A binder for this site on a phage-related protein from Pseudomonadota faces a mixed surface. A loop carrying both charges and prolines runs into largely polar strands, so nonpolar patches must be covered without stripping water from polar groups and leaving them unpaired. Nothing here has been assayed: all structures and effects on binding are computed predictions.

Target: MKKISAHFFKTDSGNQPVKEWLLMLGDPDKKIIGQDIKSIEFGWPRDYQPPTLVKNLHGKVNEVRSNISDGRIARVLFAVIDQKMVLLHGFVKKSQKTPKADLDLAKSRLRDYERG

Starting antibody Fv: VH: DVQLQESGPSLVKPSQTLSLTCSVTGDSISSDFWSWIRKFPGNRLEYMGFVNFDGYTYYNPSLKSRISITRDTSKNQYYLDLNSVTTEDTATYYCANGELDYWGQGTLVTVSA VL: DIVLTQSPATLSVTPGNSVSLSCRASQSVINHLHWYQQKSHESPRLLIKYATTLESGIPSRFSGSGSGTDFTLSINSVETEDFGMYFCQQNRIKLFTFGGGTKLEIK

Predicted complex (target, then binder):
Amino acid sequence: MKKISAHFFKTDSGNQPVKEWLLMLGDPDKKIIGQDIKSIEFGWPRDYQPPTLVKNLHGKVNEVRSNISDGRIARVLFAVIDQKMVLLHGFVKKSQKTPKADLDLAKSRLRDYERG
Amino acid sequence: DVQLQESGPSLVKPSQTLSLTCSVTGDSISSDFWSWIRKFPGNRLEYMGFVNFDGYTYYNPSLKSRISITRDTSKNQYYLDLNSVTTEDTATYYCANGELDYWGQGTLVTVSA
Amino acid sequence: DIVLTQSPATLSVTPGNSVSLSCRASQSVINHLHWYQQKSHESPRLLIKYATTLESGIPSRFSGSGSGTDFTLSINSVETEDFGMYFCQQNRIKLFTFGGGTKLEIK
Repeated sequence: MKKISAHFFKTDSGNQPVKEWLLMLGDPDKKIIGQDIKSIEFGWPRDYQPPTLVKNLHGKVNEVRSNISDGRIARVLFAVIDQKMVLLHGFVKKSQKTPKADLDLAKSRLRDYERG
Repeated sequence: DVQLQESGPSLVKPSQTLSLTCSVTGDSISSDFWSWIRKFPGNRLEYMGFVNFDGYTYYNPSLKSRISITRDTSKNQYYLDLNSVTTEDTATYYCANGELDYWGQGTLVTVSA
Repeated sequence: DIVLTQSPATLSVTPGNSVSLSCRASQSVINHLHWYQQKSHESPRLLIKYATTLESGIPSRFSGSGSGTDFTLSINSVETEDFGMYFCQQNRIKLFTFGGGTKLEIK
């Protein structure tokens, strides 16, 4: 049984940035990220596989780290609110550290979500 | 780049506690998993456990009653304590990050009377 | 526990020839299978991550293939610096486990 359910964050204008980002990726990469998100849905907060899948960045903001094609790492920033895994921001970077700008965007979207 | 360095005694008597320190530079230990691994004589590698970014620990079930992994984020260090050692605990001990792509150089610990 | 069985235990090769090392998992690890090299008195060195991805700084003569339960590390045109121990490792499922290793030695 799922422990939490993935939901796409929606902007005030109705856009779903993580959904749109996922659609720009190739099918194999989308499948990998989807399987990793599903592992978190079923295993949250500690039983997702692999255990290295999630990194906590700041407060409630967490990161899914998916190893996708061509040695790239896809990052999906999320928070768990009321048993919802809210997908806040997605990007691909080669760097090991999450850029401040990407973290700040996720934090801002989390504040917007909690306000609404 | 992340660098890890083990430190501690090279000789421990049976029944005592083996205590090691891993010093980490180039990353904060509060943001990732941090692991202990050992290699026995005869080249067998054994994963011992990790400490996560939220302080959660996971231990190899074969060691669960004897092992403790702790951290000190202000020193950027994490630690291994292995209680009640026997000669079968003689091994080279490594610290490593969660992805196991950065390893310390290893420290040989001999358990001998 | 996921058991990783490596074969052969020892592989003797003349430099310049190519070799393949096998790792079989007792249950699927998908692509969460990684390859390490360890020379005497050194720590393990990551070669291939996620079954097929060459780690930065590793020579292109190394390559990995496979998924699920059957994995292969290939070394094209072995060089003298390549001799040593090779281990596979899975991190799909706690407890993380290592294979028993393959010793690559000069023929």

Numbering is sequential along each chain. Binder residues are marked VH or VL, and unmarked residues belong to the target. The starting design, the first lead, has no reliably modelled binding pose.

## Round 1: VL 96

VL p.Phe96Ile replaces a CDR-L3 ring, whose contacts are unknown, with a branched chain. In summary, the prediction is a setback. The variant also lacks a reliable pose, so no contact explains the loss.

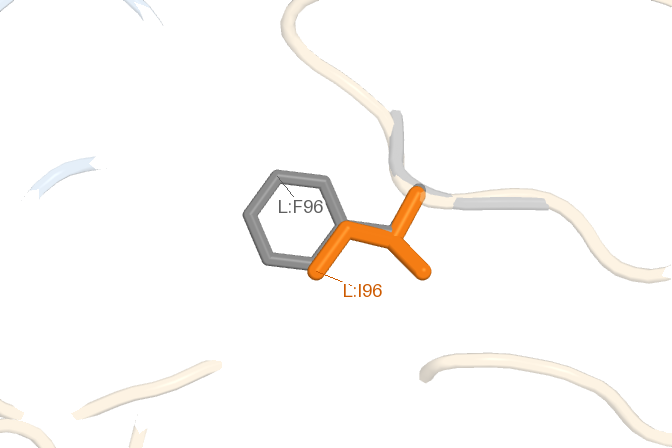
VL p.Phe96Ile, with the old binder laid onto the new pose, the old side chain gray and the new orange; target residues, blue in close-ups, are too distant to draw. In every panel, a dashed line is a polar contact in that particular model; the text follows the consensus of the predictions, so the two can differ.

## Round 2: VL 96

VL p.Phe96Tyr adds a hydroxyl to the same ring. Taken alone, this variant is predicted to bind less tightly than the current lead. Its pose is uncertain, but aromatic character alone appears insufficient here.

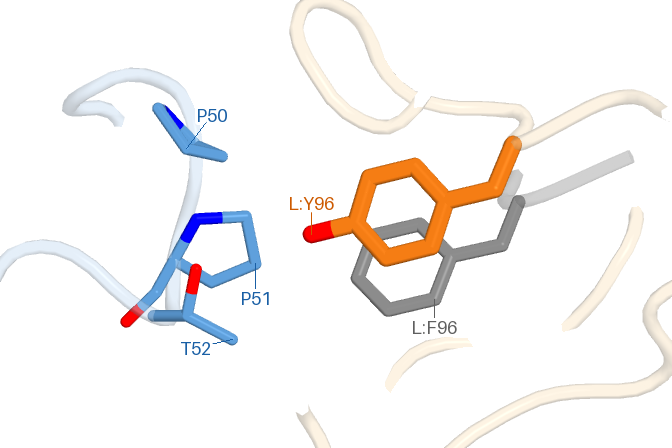
VL p.Phe96Tyr with target Pro50, Pro51 and Thr52.

## Round 3: VL 94

VL p.Lys94Pro exchanges a flexible CDR-L3 cation, with no assigned partner, for a rigid ring. With it, the binder is expected to hold the target less avidly. No dependable pose emerges; lost charge or a constrained backbone could be responsible.

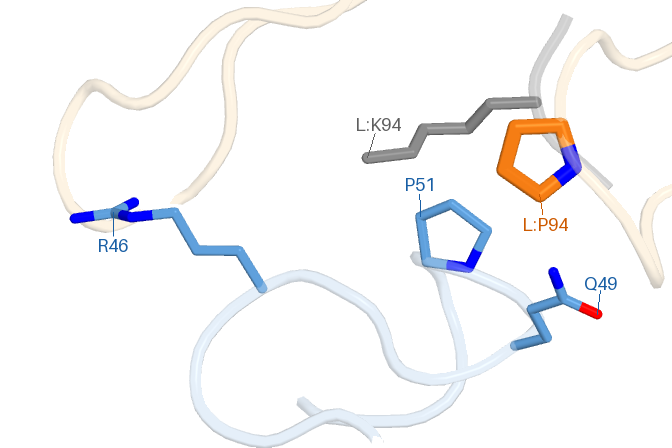
VL p.Lys94Pro with target Arg46, Gln49 and Pro51.

## Round 4: VL 94

VL p.Lys94Arg keeps that charge on a broader group. Once it is introduced, the Fv is modelled as a weaker binder, still without a settled pose. Since proline and arginine both lose, lysine's shape may matter as well as its charge.

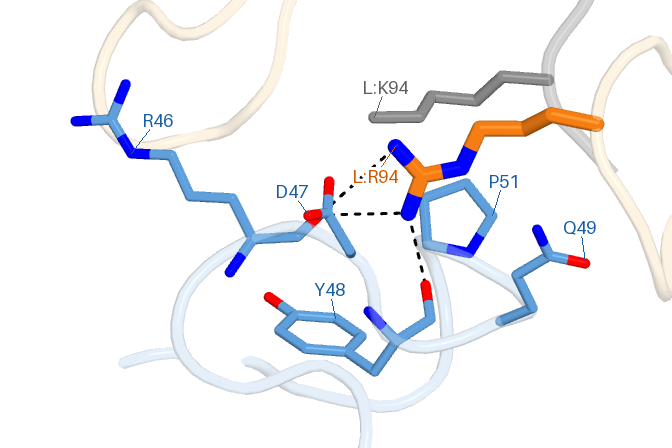
VL p.Lys94Arg with target Arg46, Asp47, Tyr48, Gln49 and Pro51.

## Round 5: VH 53, 54 and 98

VH p.Phe53Asn + p.Asp54Tyr + p.Gly98Ser alters CDR-H2 and CDR-H3 residues whose contacts are undefined. If these mutations are made, binding is expected to worsen. The pose remains unresolved, and no single mutation can be blamed.

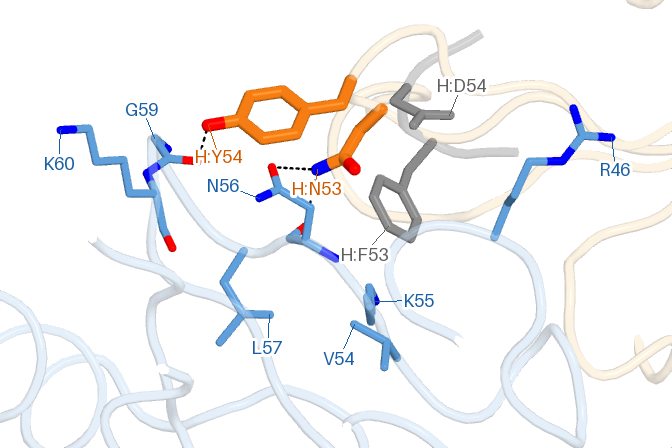
VH p.Phe53Asn + p.Asp54Tyr with target residues including Arg46, Val54, Lys55 and Asn56.

## Round 6: VL 93

VL p.Ile93Ser makes a bulky CDR-L3 residue, again without known partners, small and polar. The predicted outcome is a gain of affinity, and this variant becomes the current lead. A credible pose now appears, with the serine grazing Gln49 and Pro51. Such light contact suggests relief of crowding more than a new attraction.

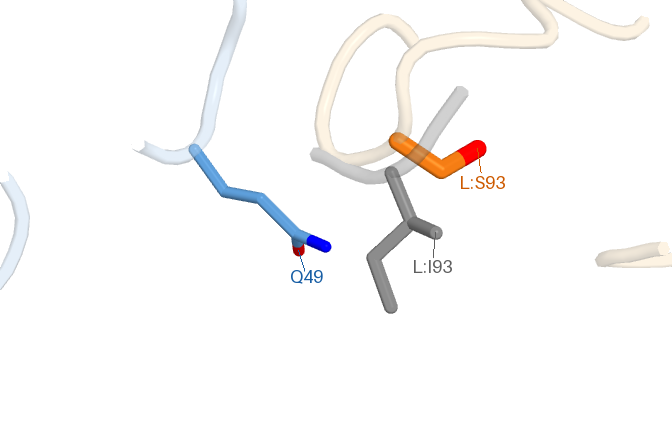
VL p.Ile93Ser with target Gln49.

## Round 7: VH 33

VH p.Phe33Arg replaces a CDR-H1 ring resting against Pro51 and Thr52. The computed result amounts to a setback. The pose becomes uncertain, plausibly because a largely nonpolar patch cannot compensate arginine for losing its water.

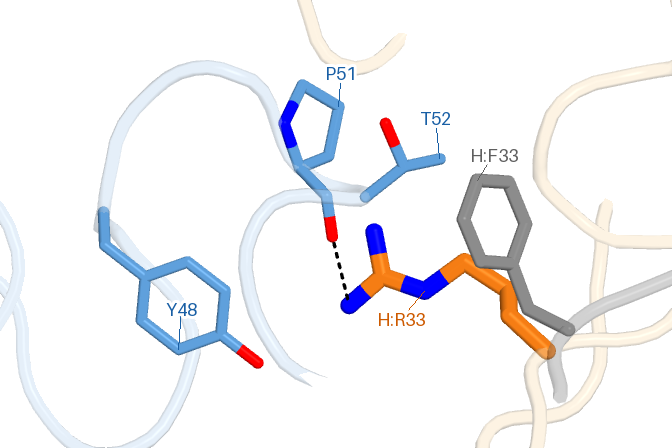
VH p.Phe33Arg with target Tyr48, Pro51 and Thr52.

## Round 8: VH 56

VH p.Tyr56Lys replaces the CDR-H2 ring lying against Arg46. On its own, it is predicted to leave binding far weaker than the current lead's. No reliable pose survives. An aromatic face suits arginine's flat cation, whereas lysine probably repels it.

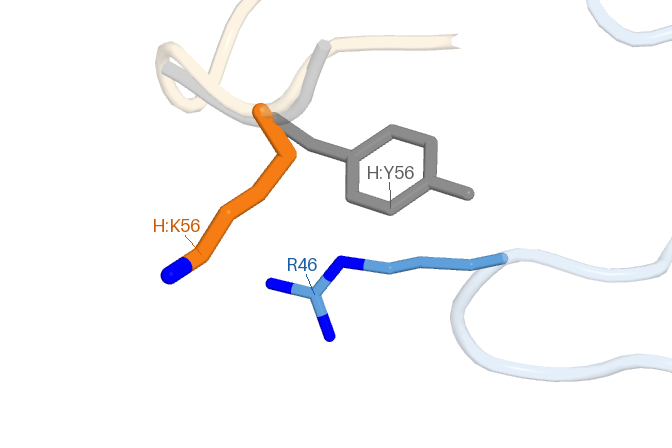
VH p.Tyr56Lys with target Arg46.

## Round 9: VH 31 and 53, VL 91

The mutations are VH p.Ser31Asp + VH p.Phe53Ser + VL p.Asn91Lys. The original serine brushes Lys55 and Asn56, the phenylalanine leans on Asn56, and the asparagine skims Pro50, Pro51 and Thr52. With all three changed, the Fv is expected to bind much less avidly. The pose is indeterminate; lost ring packing and poorly placed charges are possible causes that cannot be separated.

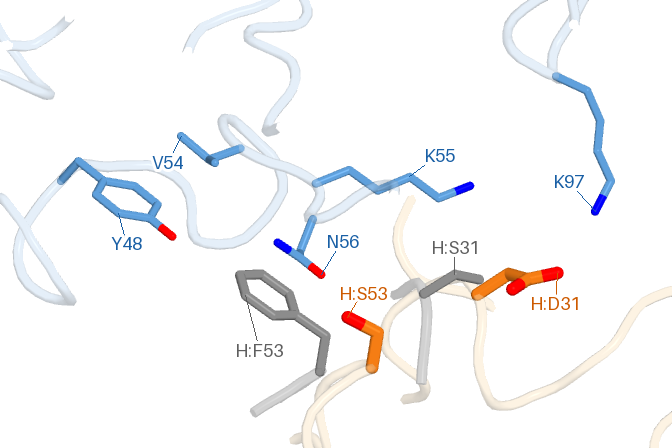
VH p.Ser31Asp + p.Phe53Ser with target residues including Val54, Lys55 and Asn56.

## Round 10: VL 93

VL p.Ser93Val changes the serine grazing Gln49 and Pro51. Once valine is in place, the Fv becomes a tighter binder by prediction and takes over as the current lead. The same faint contacts remain and do not explain the gain. Valine may offer some nonpolar surface without isoleucine's bulk.

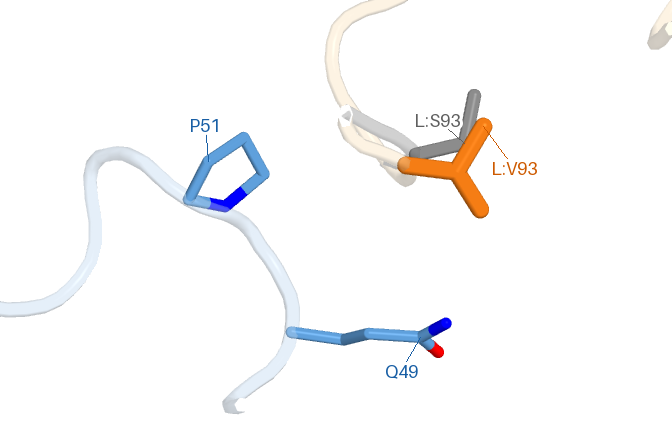
VL p.Ser93Val with target Gln49 and Pro51.

## Round 11: VL 32

VL p.His32Tyr enlarges the CDR-L1 ring that sits on Pro50. If it is made, the Fv is expected to bind about equally well, so the current lead stands. Tyrosine also covers Pro50. Elsewhere, VH Phe53 gains packing against Val54 while VL Tyr50 loses its hydrogen bond to Asn67, changes that may cancel.

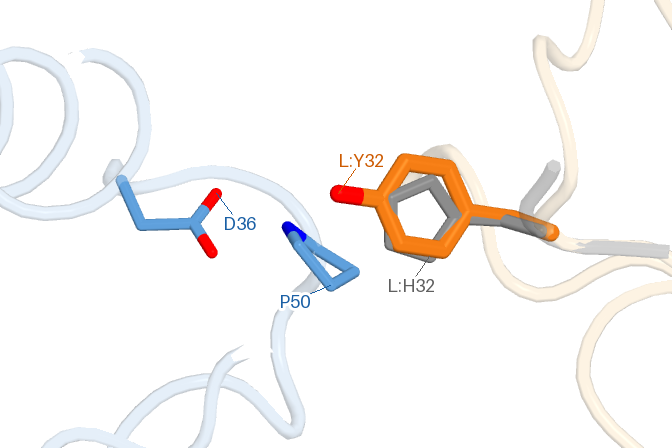
VL p.His32Tyr with target Asp36 and Pro50.

## Round 12: VH 31 and 32, VL 92

VH p.Ser31Gln + VH p.Asp32Glu + VL p.Arg92Tyr replaces the serine near Lys55 and Asn56, an aspartate salt-bridged to Lys55, and an arginine resting on Gln49. The predicted outcome is essentially unchanged affinity, and the set is not kept.

Glutamine hydrogen-bonds to the Leu57 backbone, and tyrosine preserves the Gln49 packing. Glutamate only brushes Lys55 and Arg65, but VH Asp27 takes over the Lys55 salt bridge, perhaps compensating.

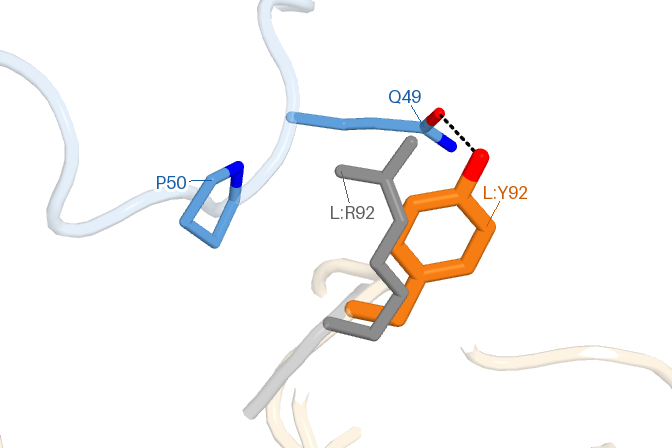
VL p.Arg92Tyr with target Gln49 and Pro50.

## Round 13: VH 54 and 98, VL 32

VH p.Asp54Ser + VH p.Gly98Tyr + VL p.His32Phe changes an aspartate salt-bridged to Arg46, a glycine just reaching Thr52, and the histidine on Pro50. In sum, the model predicts a large setback, with no trustworthy pose. Removing the charge partner of Arg46 or crowding Thr52 with a ring could each contribute.

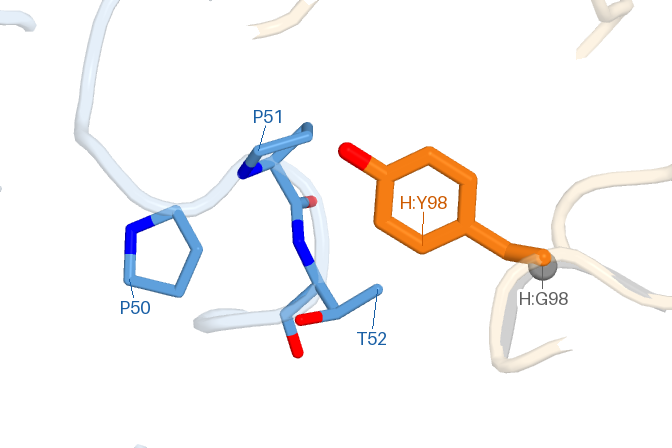
VH p.Gly98Tyr, with the variant laid onto the earlier design's pose, beside target Pro50, Pro51 and Thr52.

## Round 14: VH 98, VL 50 and 91

VH p.Gly98Asn + VL p.Tyr50Lys + VL p.Asn91Lys replaces the glycine and asparagine bordering Thr52, plus a CDR-L2 tyrosine that lies against Asn67 and hydrogen-bonds to it. Taken as a whole, this variant is predicted to bind far less tightly than the current lead. Its contacts cannot be assigned, although losing the ring and adding two cations may both be costly.

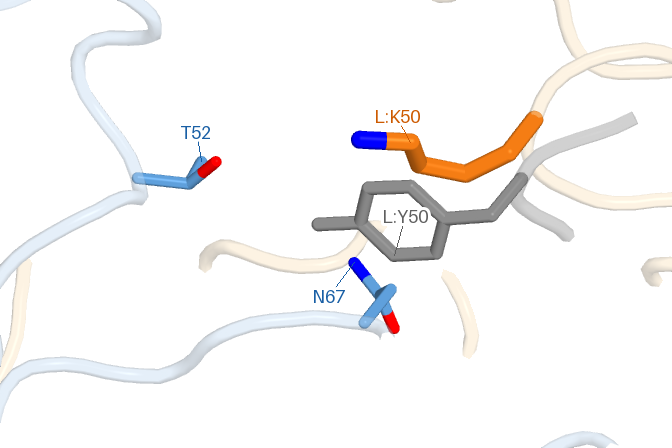
VL p.Tyr50Lys with target Thr52 and Asn67.

## Round 15: VH 30, 31 and 33

VH p.Ser30Thr + p.Ser31Arg + p.Phe33Leu reworks CDR-H1. The first serine has no steady contact, the second brushes Lys55 and Asn56, and the ring covers Pro51 and Thr52. With these mutations, the Fv is expected to bind far more avidly, and it becomes the current lead.

Threonine grazes Asn56, arginine lies against Asn56 and forms a backbone-to-backbone hydrogen bond with it, and leucine presses on Pro51. VH Phe50 and VL Lys94 also close onto Pro51, and VH Phe53 onto Val54. The salt bridge from VH Glu99 to Arg65 disappears, as does packing of VL Arg92 on Gln49. The smaller, still nonpolar leucine may permit closer seating, but no mutation earns the credit alone.

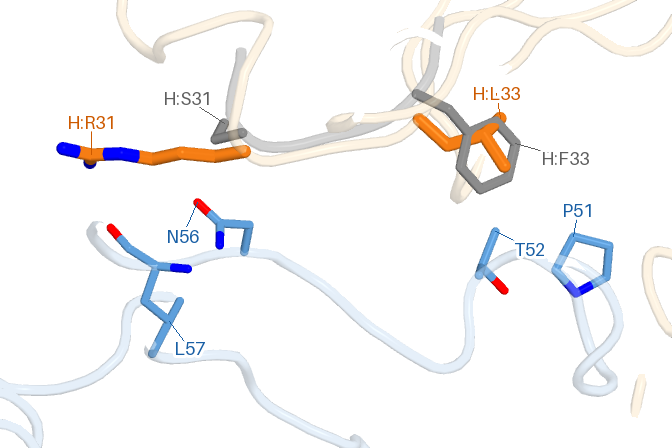
VH p.Ser31Arg + p.Phe33Leu with target Pro51, Thr52, Asn56 and Leu57.

## Round 16: VH 101, VL 31 and 91

VH p.Asp101Val + VL p.Asn31Ser + VL p.Asn91Arg changes an aspartate without steady target contact, an asparagine grazing Asn67, and another skimming Pro50 through Thr52. Once these are introduced, the Fv is modelled as a weaker binder. Arginine hydrogen-bonds to Thr52, while valine and serine make no lasting contact. The new bond may not repay the cost of confining a large cation, though the other mutations could contribute.

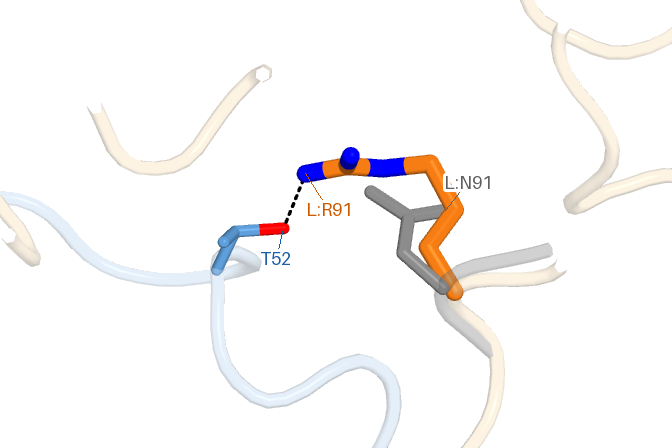
VL p.Asn91Arg with target Thr52.

## Round 17: VH 53, VL 50 and 91

VH p.Phe53Ile + VL p.Tyr50Asn + VL p.Asn91Gly removes a ring spanning Val54 through Asn56, another resting on Asn67, and the amide skimming Pro50 through Thr52. If all are made, the Fv is predicted to bind worse. Isoleucine reaches only Asn56, asparagine hydrogen-bonds to Asn67 without packing, and glycine grazes just the prolines. VL Lys94 also loses its packing on Pro51. Reduced surface contact is a likely cause.

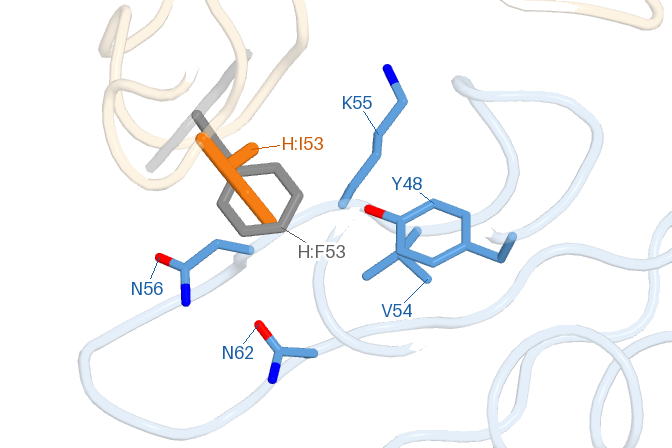
VH p.Phe53Ile with target residues including Val54, Lys55 and Asn56.

## Round 18: VL 30, 92 and 96

VL p.Ile30Lys + p.Arg92Leu + p.Phe96Met replaces an isoleucine without steady contact, an arginine brushing Gln49 through Pro51, and a ring set against Pro51. The predicted outcome is a gain of affinity, and all three are kept. Lysine finds no steady partner, leucine keeps the same light contacts, and methionine only skims Pro51 and Thr52. These contacts do not account for the gain.

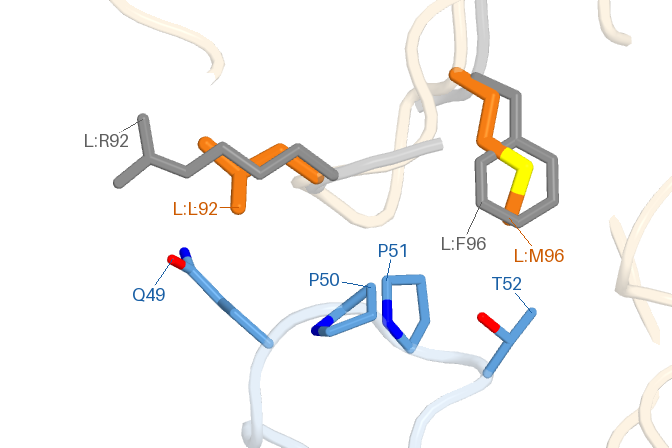
VL p.Arg92Leu + p.Phe96Met with target Gln49, Pro50, Pro51 and Thr52.

## The resulting design and its site

The best design overall comes from round 18 and is predicted to bind far better than the start, with a confidently modelled interface. It carries VH p.Ser30Thr + p.Ser31Arg + p.Phe33Leu and VL p.Ile30Lys + p.Arg92Leu + p.Ile93Val + p.Phe96Met.

Final Fv: VH: DVQLQESGPSLVKPSQTLSLTCSVTGDSITRDLWSWIRKFPGNRLEYMGFVNFDGYTYYNPSLKSRISITRDTSKNQYYLDLNSVTTEDTATYYCANGELDYWGQGTLVTVSA VL: DIVLTQSPATLSVTPGNSVSLSCRASQSVKNHLHWYQQKSHESPRLLIKYATTLESGIPSRFSGSGSGTDFTLSINSVETEDFGMYFCQQNLVKLMTFGGGTKLEIK

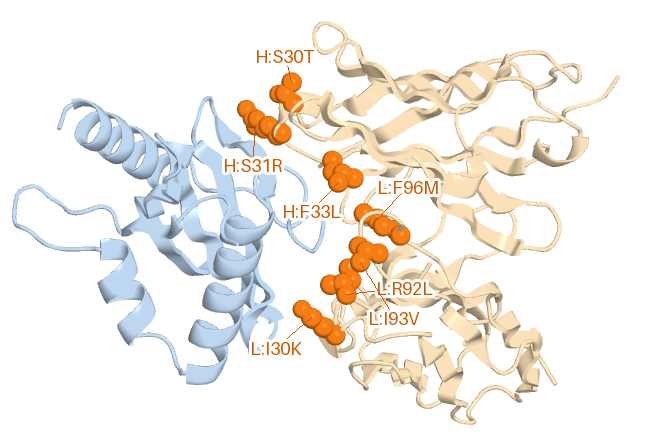
The final complex, with the target pale blue, the binder pale orange and side chains that differ from the start as orange spheres.

The predictions favor rings and nonpolar chains over the target's prolines: VH Leu33 and VH Phe50 on Pro51, and VL His32 on Pro50, where tyrosine serves about equally. At the edge of this patch, VL 93 does best with a compact valine.

The target's charges call for complementary partners. Arg46 takes a salt bridge from VH Asp54 and an aromatic face from VH Tyr56. VL Lys94 pairs with Asp47 and hydrogen-bonds to the Arg46 backbone, while VH Asp32 pairs with Lys55. Along the strands, the favored arrangement has VH Arg31 bonded backbone to backbone with Asn56, VH Phe53 across Val54 through Asn56, and VL Tyr50 offering Asn67 both packing and a hydrogen bond.

The predictions argue against cations at VH 33 and VH 56, proline or arginine at VL 94, and isoleucine or tyrosine at VL 96. They also discourage replacing VH Phe53, VH Asp54, VH Gly98, VL Tyr50 or VL Asn91, though that evidence comes only from combined mutations.